# Designing a minibinder for the ribonuclease P protein component

How do you grip a surface where small nonpolar side chains sit among long, positively charged ones? This site on the ribonuclease P protein component from Actinomycetes mixes valines, alanines and prolines with lysines and arginines. A binder has to cover the nonpolar patches while leaving the charges either paired or in water.

The target sequence: MLHRGHRMRDGEEFRRTMRRGTKAVTPTVVAHVAPGTDGVRSVGFVVSKAVGPAVVRNRVKRRLRHLMAQRIERLPAGTRVVVRALPPAATADSLADDLDASLDRGLRRSADRTATSVGRS

The starting design, a helical minibinder of 63 residues: MSLKFSEKELNEISIKLYNLKRAGGNVKTLAKHGITSEKIRAYFYQMFPDDPELAEEAVSYLQ

Predicted starting complex, target first:
């Protein structure tokens, strides 16, 4: 299970990550990735009402929580991630692959943005 | 954007996009089934109402 200390609880942090983070779209999820100001890795989940009734949405969130628990250690220190579930996330066999692709792309884009601001050759 | 979708319609469009993308299709295939580029754009803006940049990224992903 995703450790409580890694669960994003601050609505401001949610909004900032979604608005200012790098974005990576797949058919089942969108990953929003941003750096943080401390070493804590933080993950939040958004499940659209279009996904289905509350039972379905809670199941999807639980699946994503499990998948992210297996991935949290691979994130750079201080990374903020918001995973937005789209309706196919409820039934798609590709959910884990899509999450990995979205995380990889989101992290690469985030690192590129940071590298540009630091002035690398 | 004059189009507005119910939650059920959003779900149905999402599943169609997923199935099409999984089958290797693109926006041209969707247009042949009556899902125009205008409808796709309206769909993404409604799915991400507070994030027009995300909506545009999602549109680009289907290209």
């Amino acid at each position: 299970m995703l450790h409580r200390g890694h669960r994003m609880r601050d609505g401001e942090e949610f909004r900032r990550t979604m608005r200012r983070g790098t974005k990576a779209v797949t058919p089942t999820v969108v990953a929003h990735v941003a750096p943080g100001t401390d070493g804590v890795r933080s993950v939040g989940f958004v499940v659209s009402k279009a996904v289905g009734p509350a039972v379905v949405r809670n199941r999807v969130k639980r699946r994503l929580r499990h998948l992210m628990a297996q991935r949290i250690e691979r994130l750079p220190a201080g990374t903020r991630v918001v995973v937005r579930a789209l309706p196919p996330a409820a039934t798609a066999d590709s959910l884990a692959d899509d999450l990995d692709a979205s995380l990889d792309r989101g992290l690469r884009r985030s690192a590129d943005r940071t590298a540009t601001s630091v002035g690398r050759s | 954007m004059s189009l507005k979708f119910s939650e059920k319609e959003l779900n149905e469009i999402s599943i169609k996009l997923y199935n099409l993308k999984r089958a290797g299709g693109n926006v041209k295939t969707l247009a042949k089934h009556g899902i125009t580029s205008e409808k796709i754009r309206a769909y993404f803006y409604q799915m991400f109402p507070d994030d027009p940049e995300l909506a545009e990224e999602a549109v680009s992903y289907l290209q």

All the structures and effects described here are computed predictions, and real binding may differ. Each variant is made from the best design so far, called the parent sequence, and compared with it. Changes are always in the binder, and target residues are identified as such.

Variant 1. On this prediction, F48E would make binding much weaker. F48 sits in a binder loop and rests against the target's R84 and L86. With glutamate there, the binder has no reliably predicted position on the target. An acid could in principle pair with the arginine, but that apparently cannot replace a broad nonpolar ring. F48 stays.

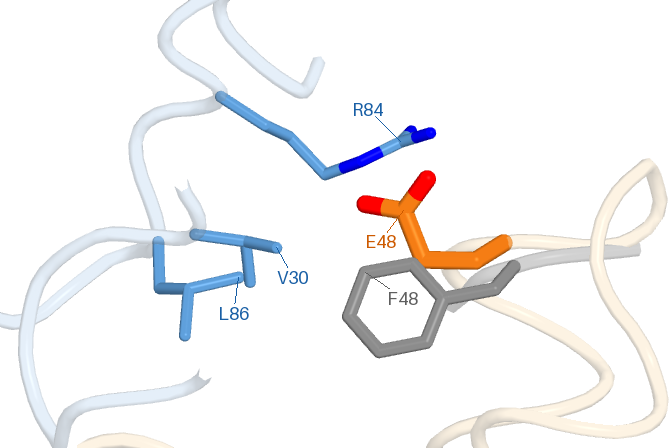
F48E overlaid on the parent's pose near target V30, R84 and L86, with the old side chain in gray, the new one in orange and target residues in blue. Throughout, dashed lines are the polar contacts of just the one model drawn; the text follows the consensus of the predictions, so the two can differ.

Variant 2. Predicted affinity for E7Y/L62Y is improved. In helix 1, E7 lies against target K49 and hydrogen bonds to the backbone of target A50, while Y7 gives up that bond and lies against both residues. In helix 4, L62 has no consistent contact, and Y62 just grazes target P27. The rings may cover more surface, but this pair cannot tell us which change matters. Both enter the parent sequence.

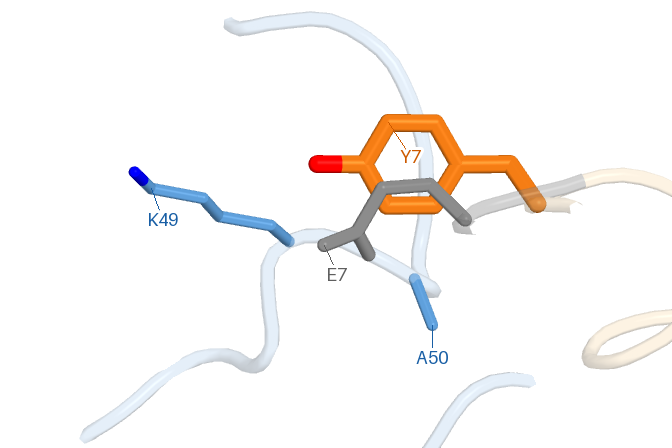
E7Y beside target K49 and A50.

Variant 3. After E57K, the expected affinity for the target is much lower. E57, in helix 4, touches target V25 and forms a salt bridge with target R109. The lysine variant finds no convincing way to dock, probably because reversing the charge turns attraction to the arginine into repulsion. The parent sequence keeps E57.

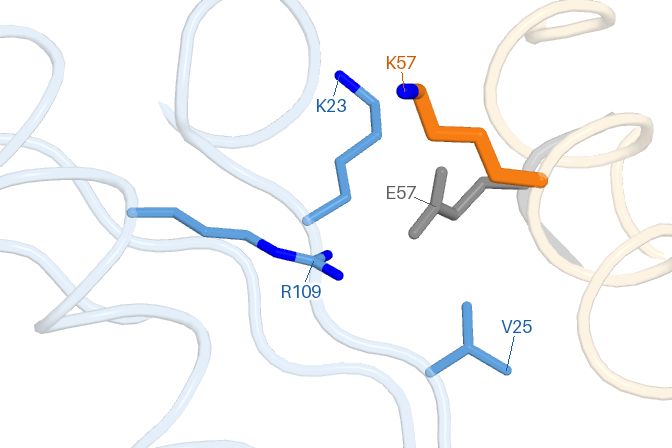
E57K overlaid on the parent's pose, with target K23, V25 and R109.

Variant 4. As modelled, L54A would weaken binding greatly. L54 reaches from helix 4 to the target's K23 and V30, both on strands. With alanine, the binder's placement becomes uncertain. A single methyl group is likely too short to fill the space between helix and strands, and the change is dropped.

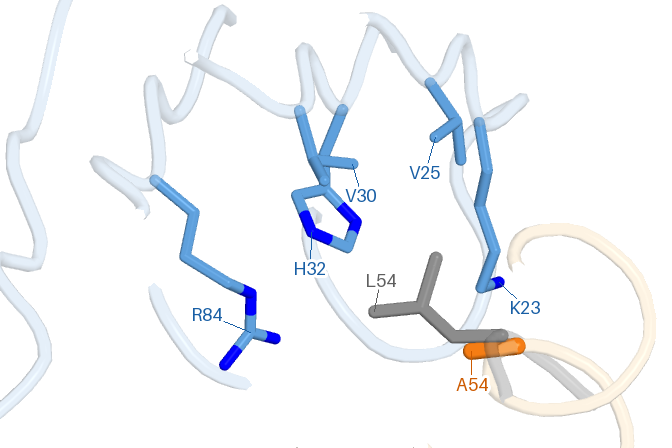
L54A overlaid on the parent's pose, with target K23, V25, V30, H32 and R84.

Variant 5. Computed affinity for Y7F is compromised. Phenylalanine meets the same target residues as tyrosine, K49 and A50, so the contacts do not explain the loss. The only chemical difference is the hydroxyl, which may suit a position next to a charged lysine. Y7 is retained.

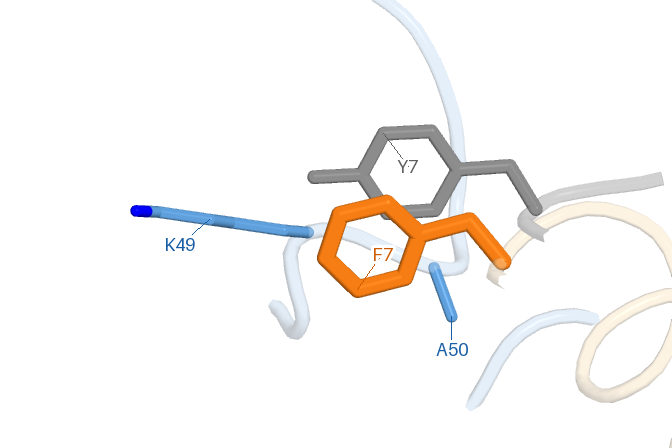
Y7F next to target K49 and A50.

Variant 6. After L10R, the predicted affinity is far lower. L10, in helix 1, makes a nonpolar contact with target A50, and the arginine variant has no dependable bound arrangement. A long, charged side chain is plausibly a poor match for an alanine, especially with the target's positive K49 next door. L10 remains.

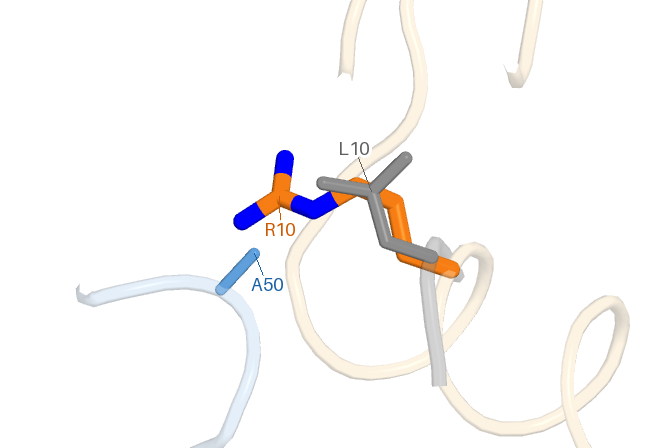
L10R with target A50.

Variant 7. The prediction is that N11S would make binding weaker. The amide of N11, also in helix 1, hydrogen bonds to the backbone of target A50, whereas serine makes no lasting contact. Serine can form hydrogen bonds too, but it probably falls short of this partner. The parent sequence is unchanged.

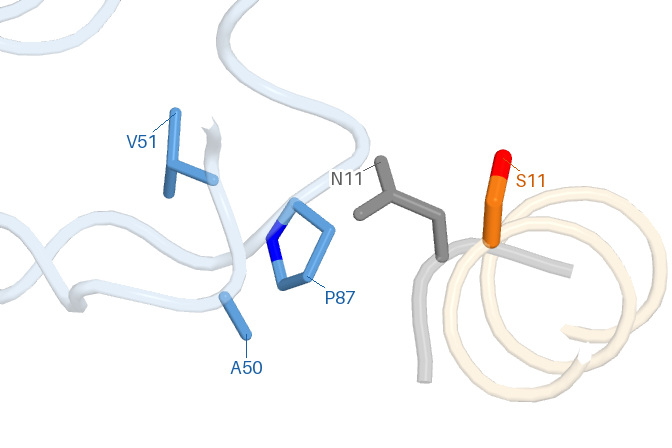
N11S near target A50, V51 and P87.

Variant 8. Expected affinity for L54I is reduced. Isoleucine keeps leucine's contacts with target K23 and V30 and adds target V25. Elsewhere, binder F48 reaches target V30 and binder E57 pairs with target R105, but binder Y61 loses target V25. Branching close to the backbone may disturb how helix 4 settles, so added contacts need not mean a better fit. Leucine stays.

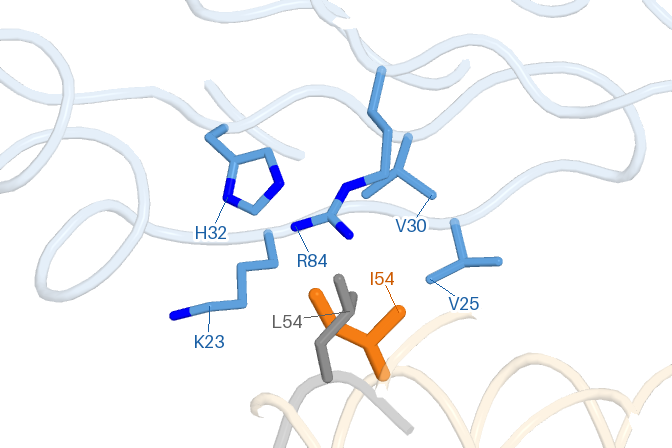
L54I among target K23, V25, V30, H32 and R84.

Variant 9. After Y61L, the modelled affinity is higher. Y61, in helix 4, lies across the target's V25, T26 and P27. Leucine holds on to the first two, and binder F48 gains a contact with target V30. The smaller side chain may let the binder seat more comfortably while still covering the valine. L61 joins the parent sequence.

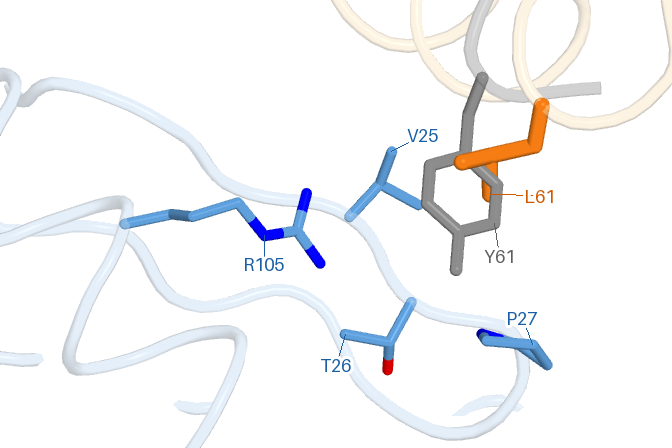
Y61L with target V25, T26, P27 and R105.

Variant 10. On this prediction, L30Y would strengthen binding. Position 30 is in helix 2, where neither residue keeps contact with the target, and the only interface difference is that binder I15 loses target P88. The contacts offer no explanation, though an effect on the binder's own fold is possible. Y30 is carried forward.

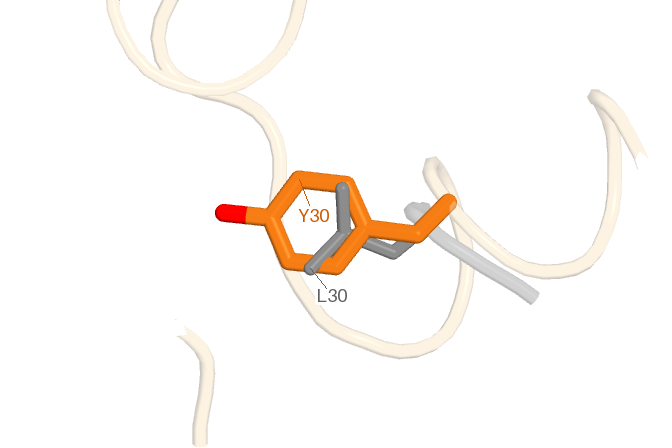
L30Y, with no target residue close enough to draw.

Variant 11. Predicted affinity for M47L is compromised. From helix 3, M47 brushes the target's S48, A50, R84, L86 and P87, of which leucine brushes only R84 and L86. Methionine's longer, flexible chain may follow this uneven surface better than a branched one, even when each contact is light. M47 is kept.

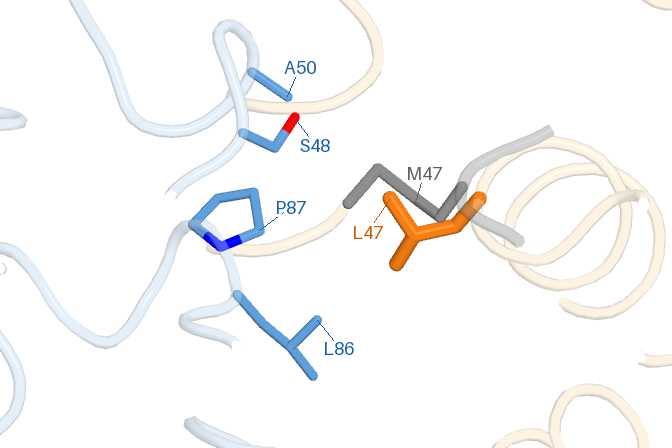
M47L near target S48, A50, L86 and P87.

Variant 12. After Y18V, the computed affinity is lower. Y18 extends from helix 1 over the target's P27, T28, P88 and A92, and hydrogen bonds to target S94. Valine retains only the prolines. It presumably lacks the reach to span this patch, and it has no hydroxyl for the hydrogen bond. The change is set aside.

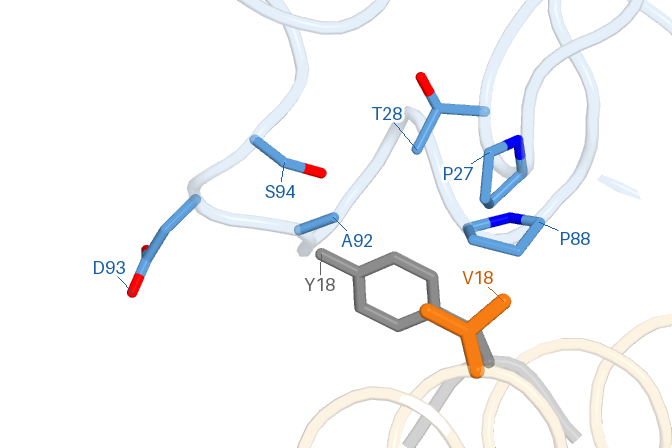
Y18V with target P27, T28, P88, A92, D93 and S94.

Variant 13. As modelled, S14A would make binding stronger. Both side chains sit in helix 1 against target P87 and P88, and with alanine, binder M47 also settles against target P87. Proline rings offer a serine hydroxyl no partner, so a plain methyl group is probably cheaper to bury. A14 becomes part of the parent sequence.

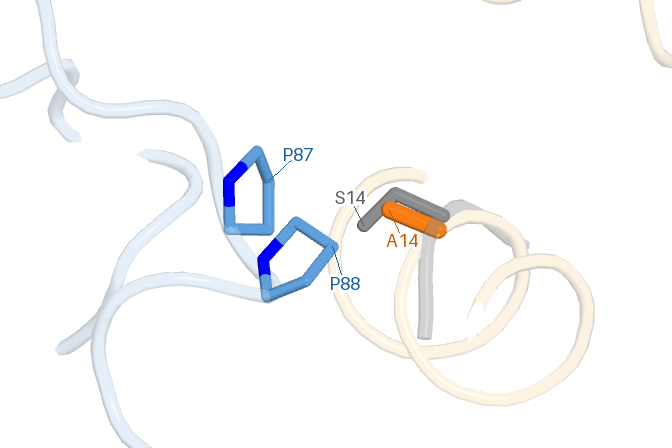
S14A facing target P87 and P88.

Variant 14. Expected affinity for L61T is reduced. In the current parent sequence, L61 covers the target's V25, T26 and P27. Threonine holds none of them, although binder I15 regains target P88. Shrinking this position from tyrosine to leucine was favorable, but threonine seems too short or too polar. L61 stays.

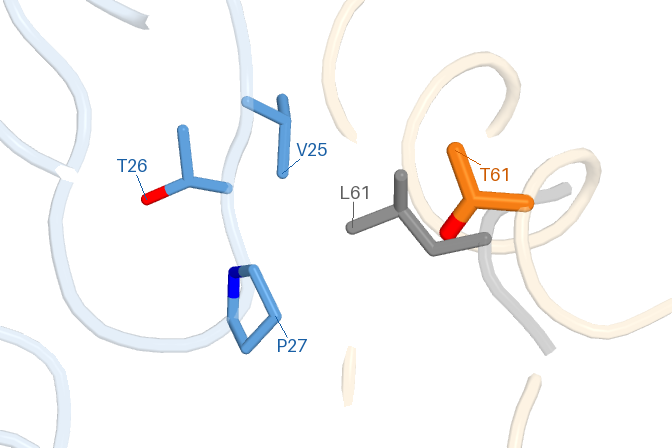
L61T beside target V25, T26 and P27.

Variant 15. After Y62L, the predicted affinity is much lower. Y62 only grazes target P27, yet restoring the starting leucine leaves the binder without a well-defined place on the target. This suggests that tyrosine matters in the present sequence and may have contributed in variant 2, but so light a contact does not explain so large an effect. Y62 remains.

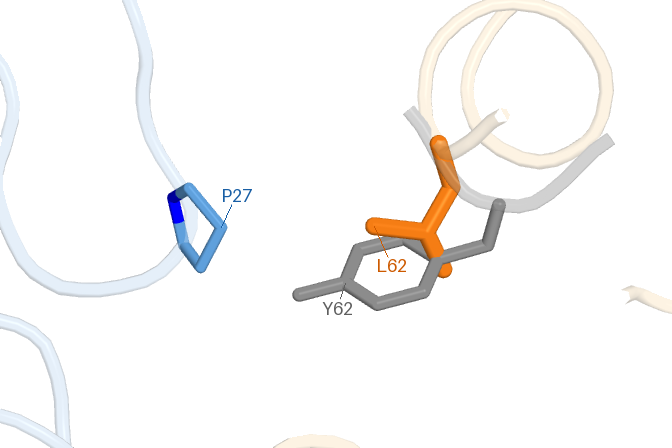
Y62L overlaid on the parent's pose, with target P27.

Variant 16. The prediction is that F48N would weaken binding greatly. F48 now nestles among the target's V30, R84 and L86, while asparagine merely skims R84. Binder L61 also loses target P27. As with glutamate, a smaller polar group appears unable to stand in for the ring, even when it carries no charge. F48 is retained.

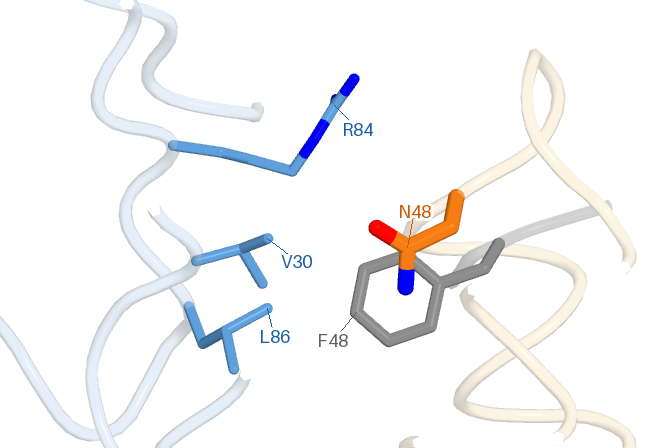
F48N among target V30, R84 and L86.

Variant 17. Computed affinity for D51E is essentially unaltered. The binder's loop residue D51 leans on target K23 and forms a salt bridge with it, whereas the longer glutamate pairs with target R84 instead. One charge pair seems to be worth about as much as the other. With no clear gain, the parent sequence keeps D51.

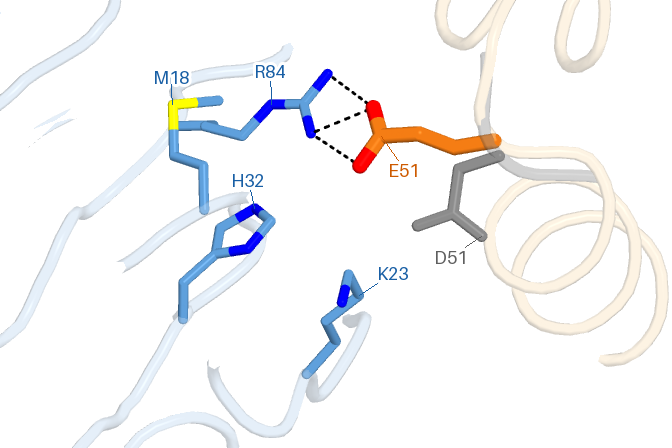
D51E near target M18, K23, H32 and R84.

Variant 18. After F48D, the modelled affinity is far lower. Aspartate touches target R84 and forms a salt bridge with it, and binder I15 regains target P88, but the ring's contacts with target V30 and L86 are gone. Together with the glutamate and asparagine variants, this suggests that nonpolar coverage here is worth much more than a charge pair. F48 stays.

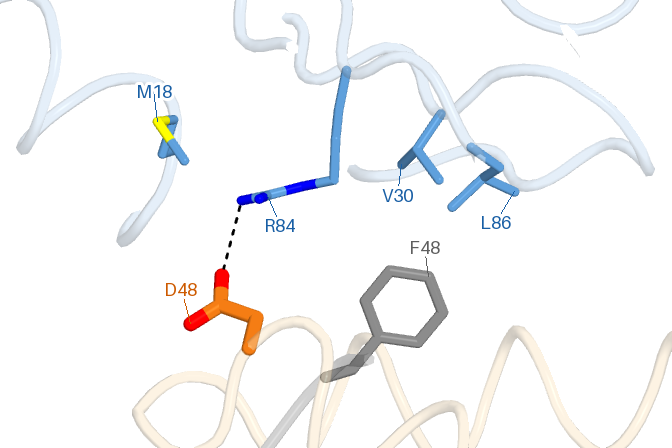
F48D with target M18, V30, R84 and L86.

Variant 19. On this prediction, Y62W would make binding much weaker. Tryptophan presses against target P27, which tyrosine only brushes, and binder I15 picks up target P88. However, the neighboring binder residue L61 loses target T26 and P27. The larger ring may win its own contact by displacing that neighbor. The change is not kept.

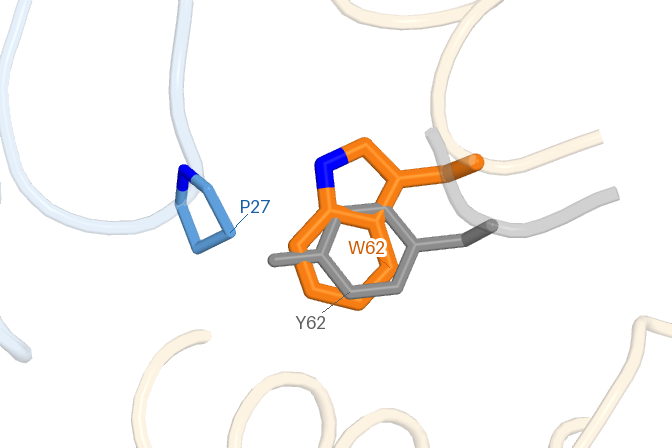
Y62W next to target P27.

The best design overall is variant 13, which carries E7Y/S14A/L30Y/Y61L/L62Y relative to the start. It is predicted to bind far better than the starting design, and its interface is modelled with confidence.

Its sequence: MSLKFSYKELNEIAIKLYNLKRAGGNVKTYAKHGITSEKIRAYFYQMFPDDPELAEEAVSLYQ

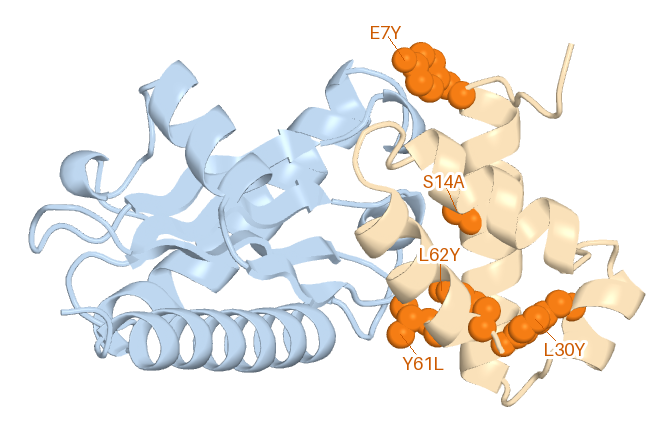
The whole final complex, with the target in pale blue, the binder in pale orange and the side chains that differ from the start as orange spheres.

What does this target want from a binder? The predictions favor a nonpolar core against the target's strands and nearby loops. Binder F48 covers target V30, R84 and L86, binder L54 meets target K23, V25 and V30, and binder L61 follows target V25 through P27. Size and shape both appear to count: leucine does better than alanine or isoleucine at position 54, and better than tyrosine or threonine at 61. Beside this core, acids suit the target's basic residues, with binder E57 pairing with target R105 and R109, and either aspartate or glutamate serving at 51.

Along helix 1, the predictions favor tyrosine at 7 and leucine at 10 against target A50, and asparagine at 11 to reach the target backbone. Alanine at 14 suits target P87 and P88, while tyrosine at 18 spans the target's loops and hydrogen bonds to its D93 and S94. Flexible methionine is preferred at binder position 47, as are tyrosines at 30 and 62, though direct contacts say little about why those tyrosines help.

The changes to avoid most, on these predictions, are polar or acidic replacements for F48, positive charges at 10 or 57, trimming L54 to alanine, and exchanging Y62 for leucine or tryptophan.